User: What is the target, and where does the binder sit?

Model: The target is a Uma2 family endonuclease from Alphaproteobacteria. The site spans helices, strands and loops, with hydrophobic side chains alongside arginines and acidic residues. All structures and binding outcomes here are computed, not measured.

User: The target sequence is: MRGQVTRAAEGFDRRAFTVAEILRMQDAGIIAEDENFELIEGEIVPMQAKSHAHELIKVALNIAIVRALPDHLWMGIESTLYLGPNTFVEPDLTVYPKGPKLEEVKGRDILLAIEVAATSLAYDRGLKARLYARYGVNELWVIDAARRTTLVYRGPDGSGWRDIVERAPEEPLAFAALPGFSIRLATV
The starting minibinder, 67 residues long, is: MKKFSKIVLIILAQLFKGFKGDEEFAEEFQKIAAERYGKEITKEELAEIFDKHSDIAVEILKEFVER

Predicted starting complex, target first:
């Protein structure tokens, strides 16, 4: 089987790509425009297929956040964040202040990042959540798309979080920078 | 042509892991590099090109994908 990643290939050091190299490969046409992936500390991670539950939750959050969005904030919808020289991510939703150009938005500018997870739940709750903390994202929600539970991560502290709380689908999700925003995922 | 994709087989097992696990990739890359330099290029020399000369590495990769 040509080109598959094997256990033998996994036993060797992998070259970490930079964001600059990825952009050059895209400009050169090596990577097709319709291929979706993230770059995580130099490793290419393909994005997974989305479920109906994933899409419904994203739509409900989008509507609820937009209705409460103050004039000084933006909402990103699957916007690429260039967190570091070897890392870009594409969270499902973000909330961040107006001012810097999108390409200049840093992790510390992100007030809220939301990941709606199906098959990637363990990855999003673990490695990816630690990545967000390391880059200073202020608050992260990882939503289990199937169960509609939410882990709310607050207080980034190195690669960890000071506070991690689970919210049931019947409990309201709210965010201080979005006055009047509230949503219960049980109703979606 | 369609042999590759899925982000060009995760850019050929993040460049050079595939060389040790897939001799066909390594041989084709060596061939392309040899054409560019006008001499035979060893696997070690190819690895050094990809490690130290990313602009040339991207050009070699582009040609590989386009063949």
């Amino acid at each position: 089987m040509r080109g598959q990643v094997t256990r033998a290939a996994e036993g060797f050091d992998r070259r970490a790509f930079t964001v600059a190299e990825i952009l050059r490969m895209q400009d050169a046409g090596i990577i097709a425009e319709d291929e979706n992936f993230e770059l995580i500390e130099g490793e290419i991670v393909p994005m997974q297929a989305k479920s109906h539950a994933h899409e419904l939750i994203k739509v409900a959050l989008n509507i609820a956040i937009v209705r409460a969005l103050p004039d000084h904030l933006w909402m990103g919808i699957e916007s690429t964040l260039y967190l570091g020289p070897n890392t870009f991510v594409e969270p499902d939703l973000t909330v961040y202040p107006k001012g810097p150009k999108l390409e200049e938005v840093k992790g510390r500018d992100i007030l809220l990042a939301i990941e709606v997870a199906a098959t990637s739940l363990a990855y999003d709750r673990g490695l990816k959540a630690r990545l967000y903390a390391r880059y200073g994202v202020n608050e992260l929600w990882v939503i289990d798309a199937a169960r509609r539970t939410t882990l709310v991560y607050r207080g980034p502290d190195g690669s960890g979080w000071r506070d991690i709380v689970e919210r049931a689908p019947e409990e309201p999700l709210a965010f201080a920078a979005l006055p009047g925003f509230s949503i219960r995922l049980a109703t979606v | 042509m369609k042999k590759f994709s899925k982000i060009v087989l995760i850019i050929l097992a993040q460049l050079f892991k595939g060389f040790k696990g897939d001799e066909e990739f390594a041989e084709e890359f060596q061939k392309i590099a040899a054409e560019r330099y006008g001499k035979e290029i060893t696997k070690e020399e190819l690895a050094e090109i990809f490690d130290k000369h990313s602009d040339i590495a991207v050009e070699i990769l582009k040609e590989f994908v386009e063949r």
What does Ile10→Met/Lys17→Ile/Lys20→Val do to the binder?

Model: Predicted binding is reduced relative to the template, meaning the best design so far, here the starting one. Binder loop residue Ile10 rests against target Ile44 and Pro46, and binder Lys17 against target Arg14, while Lys20 in the binder's first helix has no stable contact. The variant cannot be placed reliably, so the cause is unclear.

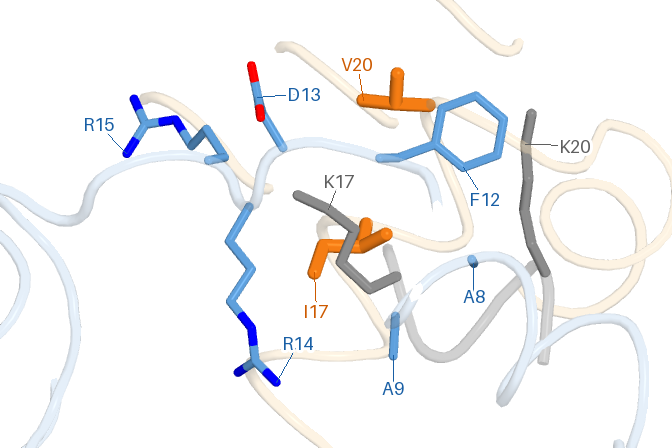
Lys17→Ile/Lys20→Val near target Asp13, Arg14 and Arg15, with old side chains gray, new ones orange and target residues blue. Here and below, any dashes link polar atoms that lie close in one sampled model; the discussion ignores those that don't recur across predictions.

User: What about Leu9→Met/Glu23→Asn/Phe50→Ala?

Model: Predicted affinity is lower, with no dependable pose. Of these binder residues, only Phe50 in the second helix has a steady contact, a backbone hydrogen bond to target Arg15. Alanine retains that backbone, so the ring may help position it, though the other mutations could contribute.

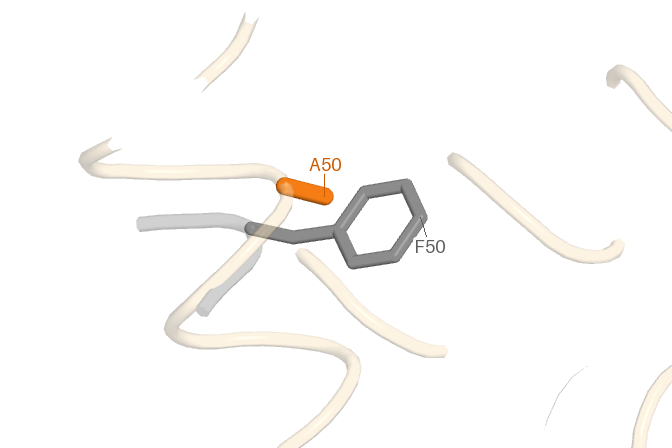
Phe50→Ala, overlaid on the template's pose.

User: And Ser5→Arg/Ile7→Tyr/Lys17→Tyr?

Model: This step is predicted to diminish binding greatly. Binder Ser5 and the backbone of Ile7 hydrogen-bond to target Glu35, and the isoleucine nestles against target Ile31, Phe37 and Ile44. Larger side chains may crowd this loop, but their placement is uncertain.

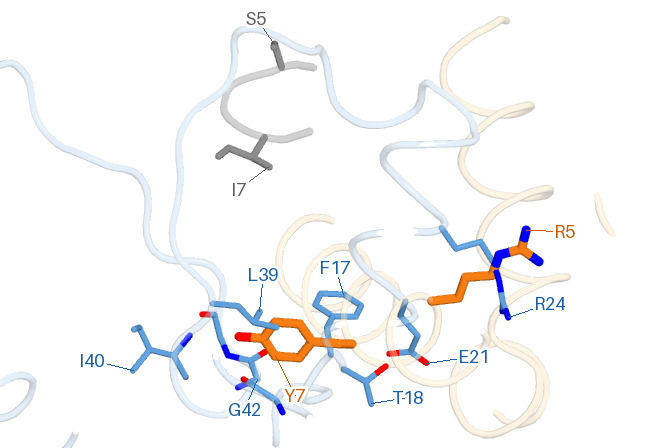
Ser5→Arg/Ile7→Tyr overlaid on the template's pose, with target Phe17, Glu21 and Glu43.

User: What happens with Leu9→His/Leu15→Trp?

Model: Predicted binding is improved, and this becomes the template. Binder Trp15 keeps leucine's contacts with target Arg15 and Phe17 and also reaches target Met25, while binder position 9 remains without a steady partner. The pose shifts: binder Gln14 gains a hydrogen bond to target Arg14, binder Phe50 and Ser54 lose theirs to target Arg15 and Arg24, and binder Leu61 leaves target Met25. The broader ring may help, but neither mutation is tested alone.

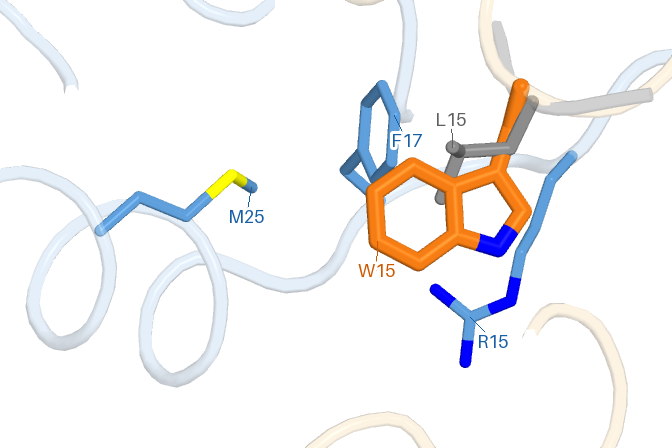
Leu15→Trp with target Arg15, Phe17 and Met25.

User: How does Val8→Phe/Val58→Lys/Leu61→Lys fare?

Model: Predicted affinity is much lower. Binder Val8 and Leu61 touch target Ile30, and binder Val58 lies against target Arg24 and Met25. No trustworthy pose emerges, but lysines on the third helix plausibly put charge against greasy surface and near an arginine.

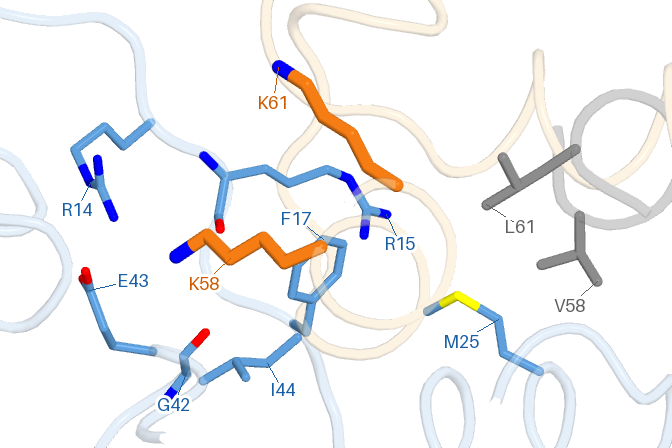
Val58→Lys/Leu61→Lys overlaid on the template's pose, with target Arg15, Phe17 and Met25.

User: And Ser5→Tyr/Phe16→Tyr/Phe50→Gln?

Model: Predicted binding is sharply reduced. In the template, binder Ser5 bonds to target Glu35, binder Phe16 leans on target Arg14 and Arg15, and binder Phe50 grazes the latter. Tyrosine may be too long to stand in for serine, though the new contacts are unresolved.

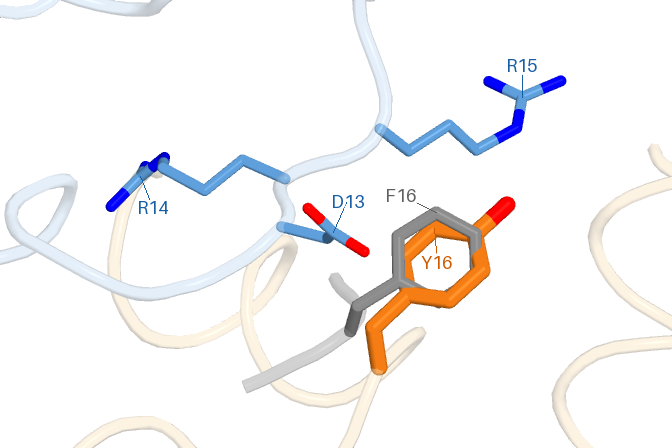
Phe16→Tyr with target Asp13, Arg14 and Arg15.

User: What does Ser5→Lys/Trp15→Glu/Val65→Ile do?

Model: It is predicted to diminish binding severely, leaving no reliable pose. Binder Val65 only brushes target Ile30, so likelier causes are losing serine's hydrogen bond or replacing tryptophan with a carboxylate beside target Phe17.

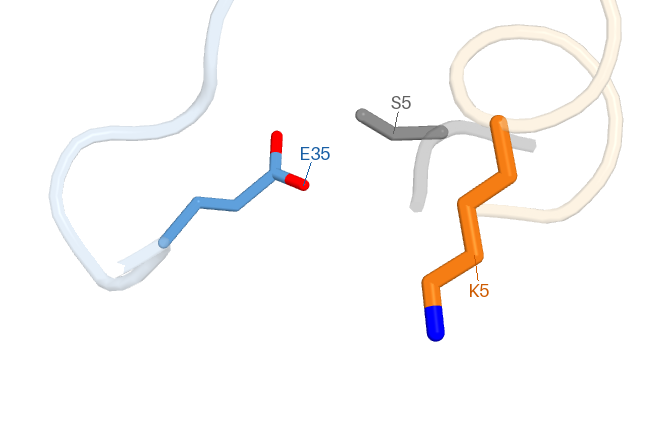
Ser5→Lys overlaid on the template's pose, with target Glu35.

User: And Lys6→Leu/Gln14→Phe?

Model: Predicted affinity is far lower, and the pose is uncertain. Binder Lys6 rests on target Pro46. Binder Gln14 hydrogen-bonds to target Arg14 and to the target backbone at Arg15, Gly42 and Ile44. A phenyl ring cannot reproduce an amide's bonds, which probably matters here.

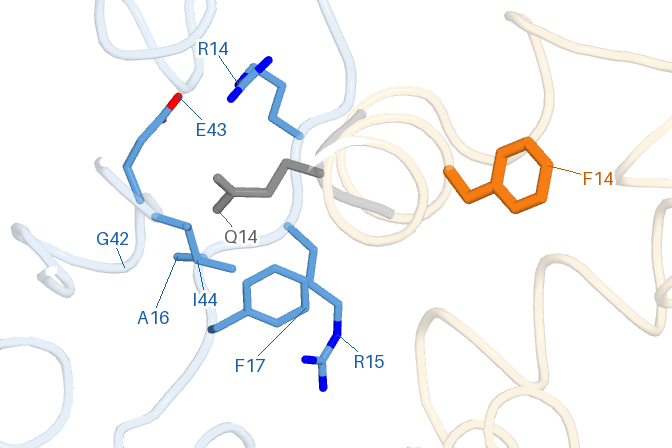
Gln14→Phe overlaid on the template's pose, with target Arg15, Gly42 and Ile44.

User: What about Lys17→Pro/Phe19→Asp/Ala47→Lys?

Model: This step is predicted to boost binding greatly, and all three mutations are carried forward. Binder Lys17 only skims target Asp13, whereas proline sits against target Arg14, as binder Gln14 now does. Binder Phe50 and Asp51 gain backbone hydrogen bonds to target Arg15. Binder positions 19 and 47 have no steady contact before or after. Proline may stiffen the loop while removing positive charge near the arginines, but its share is not isolated.

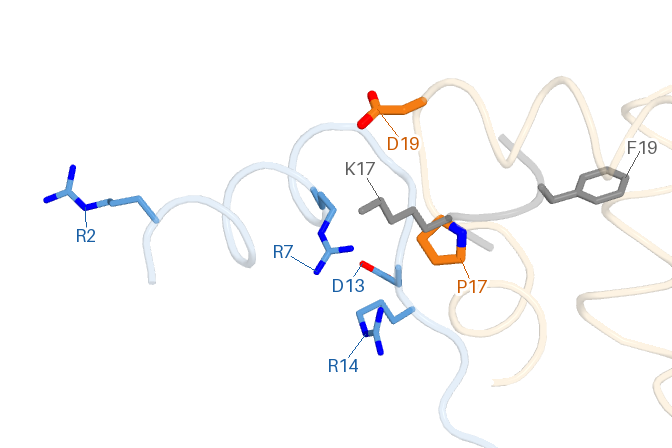
Lys17→Pro/Phe19→Asp with target Arg7, Asp13 and Arg14.

User: How about Ile7→Arg/Pro17→Tyr?

Model: Predicted binding is greatly reduced, without a credible pose. Arginine puts charge where binder Ile7 meets target Phe37 and Ile44, and tyrosine gives up proline's constraint beside target Arg14. Either could be responsible.

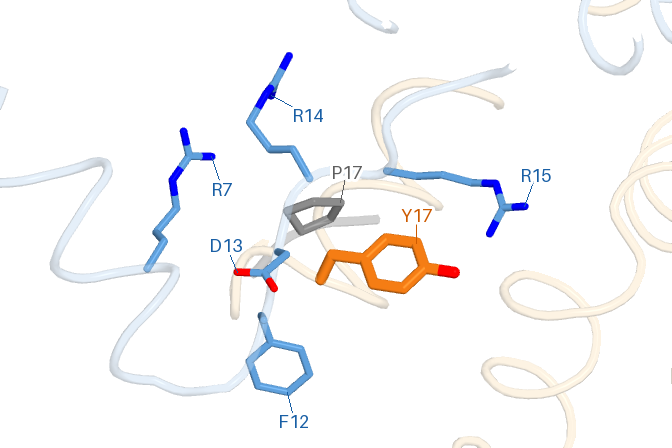
Pro17→Tyr overlaid on the template's pose, with target Phe12 and Arg14.

User: And Gln14→Phe/Asp55→Ile/Lys62→Glu?

Model: Predicted affinity is much lower, and the new contacts are unknown. Glutamine's amide is again removed. On the binder's third helix, Asp55 hardly reaches target Arg24, but binder Lys62 touches target Ile30 and hydrogen-bonds to the backbone of target Ala28, a bond glutamate is unlikely to replace.

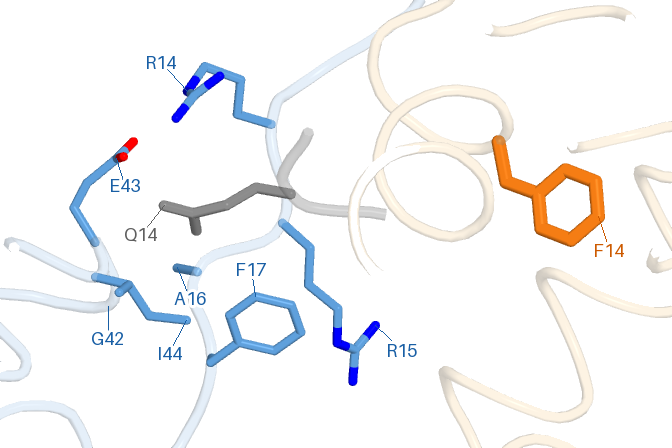
Gln14→Phe overlaid on the template's pose, with target Arg14, Phe17 and Glu43.

User: What happens with Gln14→Arg/Trp15→Asp/Ser54→Tyr?

Model: It is predicted to diminish binding steeply. The mutations replace glutamine's bonding group, tryptophan's ring against target Phe17, and the serine that hydrogen-bonds to target Glu21. With three changes and no firm pose, these possible costs cannot be separated.

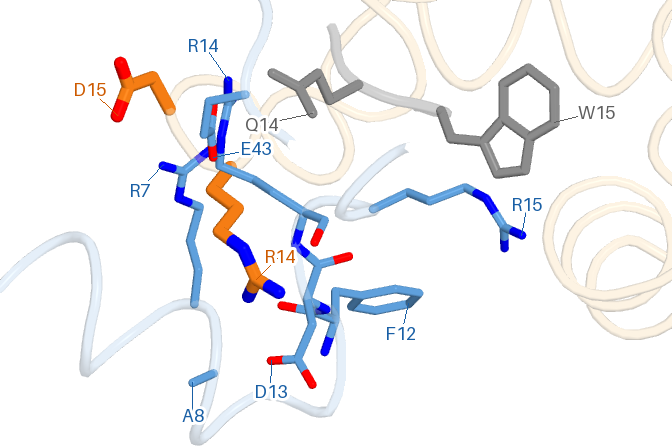
Gln14→Arg/Trp15→Asp overlaid on the template's pose, with target Arg14, Arg15 and Glu43.

User: And Ile10→Glu/Trp15→Leu/Ala57→Leu?

Model: Predicted affinity is higher, making this the template. Binder Glu10 keeps target Pro46 but loses target Ile44, and binder Leu15 keeps target Phe17 but loses target Arg15. On the third helix, binder Leu57 now meets that arginine, where alanine had no steady contact. Binder Asp51 trades its backbone bond to the same arginine for a salt bridge, binder Leu61 regains target Met25, and binder Ser54 loses its bond to target Glu21. The helices may be making up for the smaller loop side chain.

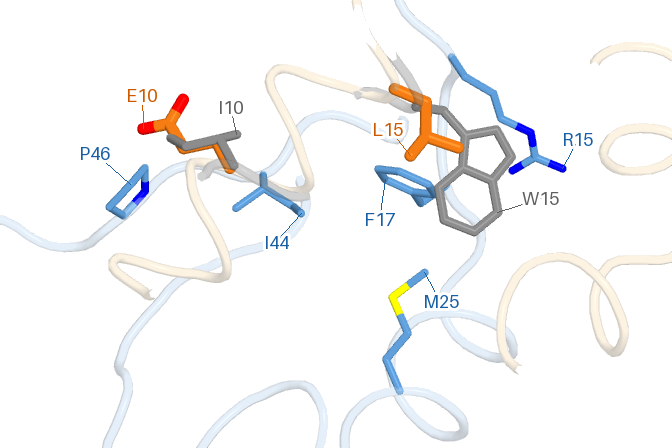
Ile10→Glu/Trp15→Leu with target Arg15, Phe17, Ile44 and Pro46.

User: What does Ser5→His/Leu15→Tyr/Leu57→Asp do?

Model: Predicted binding is heavily reduced, with no clear placement. Aspartate could in principle pair with target Arg15, but losing the leucines against target Arg15 and Phe17, or the serine at target Glu35, may outweigh any such attraction.

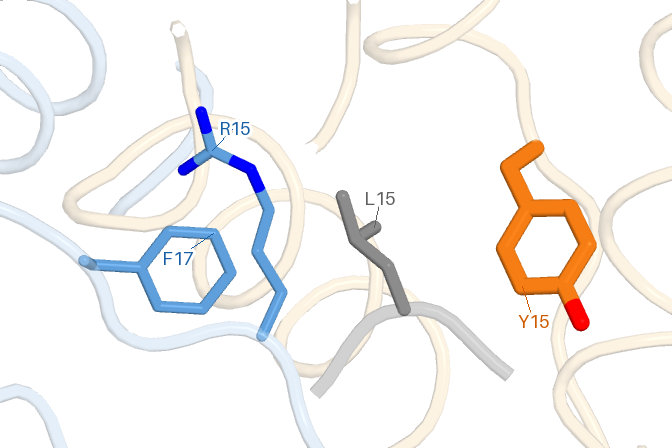
Leu15→Tyr overlaid on the template's pose, with target Arg15 and Phe17.

User: And Ser5→Met/Lys6→Met?

Model: Predicted affinity is far lower, and the pose is unresolved. Methionine lacks the hydroxyl that serine offers target Glu35, a plausible cause, although replacing the lysine against target Pro46 may also count.

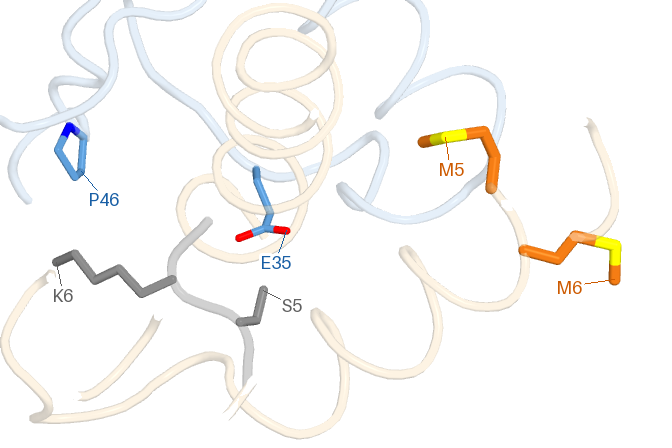
Ser5→Met/Lys6→Met overlaid on the template's pose, with target Glu35 and Pro46.

User: How does Gln14→Met/Val65→Arg fare?

Model: Predicted binding is reduced. Binder Met14 keeps glutamine's packing and its backbone-to-backbone bond with target Arg15, but loses the side-chain hydrogen bonds. Binder Arg65 adds bonds to the target backbone at Gly29 and Ile30. Binder Glu10 moves from target Pro46 to Ile44, forming a salt bridge with target Arg14 but approaching the like charge of target Glu43. The gains apparently fail to repay the missing amide.

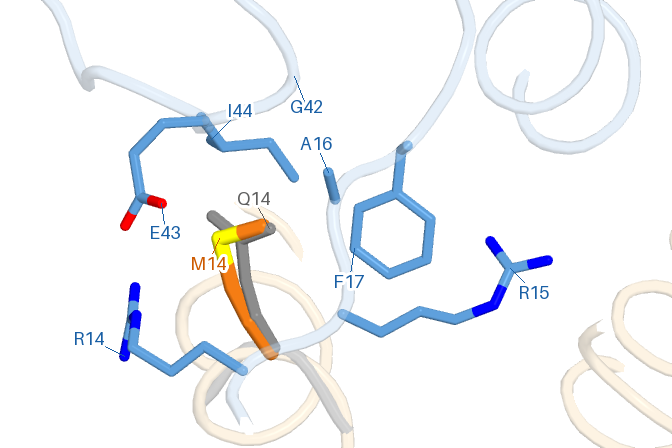
Gln14→Met with target Arg14, Arg15, Gly42 and Ile44.

User: What about Gly18→Asp/Asp22→Asn?

Model: Predicted binding is essentially unchanged, so the template stays. Binder Asp18 touches target Phe12, where glycine only grazes target Glu10, and binder position 22 still lacks a steady partner. Binder Ser54 regains its bond to target Glu21 while binder Leu57 leaves target Arg15, so the effects may cancel.

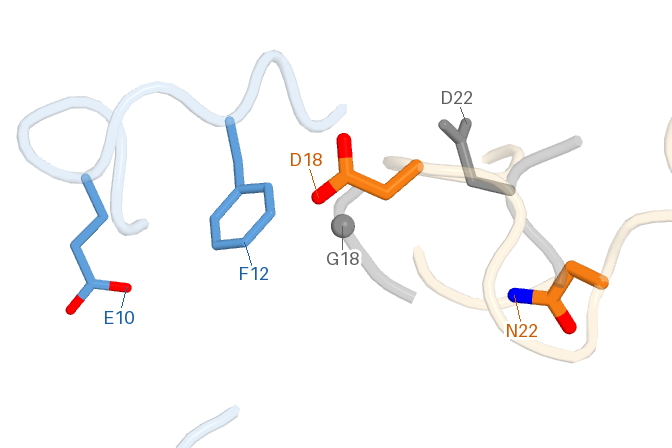
Gly18→Asp/Asp22→Asn with target Glu10 and Phe12.

User: And Ser5→Gly/Phe50→Met?

Model: This step is predicted to diminish binding greatly, with no reliable pose. Glycine removes the hydroxyl facing target Glu35 and may loosen the loop, while methionine could disturb the helix backbone that bonds to target Arg15.

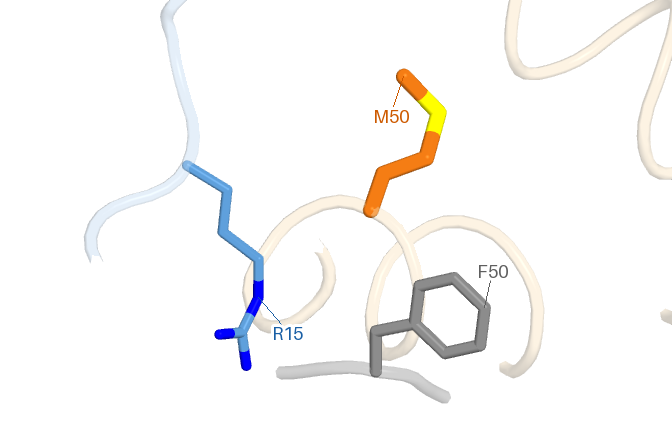
Phe50→Met overlaid on the template's pose, with target Arg15.

User: Which design is best overall?

Model: The template produced by Ile10→Glu/Trp15→Leu/Ala57→Leu, whose predicted affinity is far higher than the starting design's. Its net mutations are Leu9→His/Ile10→Glu/Lys17→Pro/Phe19→Asp/Ala47→Lys/Ala57→Leu, and its interface is modelled with confidence.

Its sequence is: MKKFSKIVHEILAQLFPGDKGDEEFAEEFQKIAAERYGKEITKEELKEIFDKHSDILVEILKEFVER

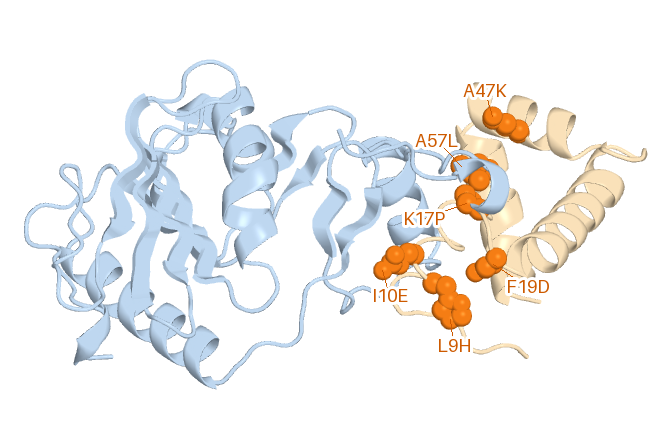
The whole complex, with the target pale blue, the binder pale orange and side chains that differ from the start as orange spheres.

User: What does this target want from a binder?

Model: The predictions favor a loop combining precise hydrogen bonds with hydrophobic packing. Binder Ser5 offers a small hydroxyl to target Glu35, and binder Gln14 offers an amide to the target backbone. Every variant replacing either has lower predicted affinity, though always alongside other mutations.

Aliphatic side chains at binder Ile7, Val8, Ile11 and Leu15, supported by Val58 and Leu61 on the third helix, cover the target patch of Phe17, Met25, Ile30, Ile31, Phe37 and Ile44. Tryptophan also fits binder position 15 in earlier templates. Around target Arg14 and Arg15, the favored combination is binder Pro17 and Leu57 for packing, Phe50 for its backbone bond, and Asp51 for a salt bridge.

The predictions argue against charge at binder positions 7, 15, 57, 58 and 61, and against trading the serine or glutamine for bulk or hydrophobic surface.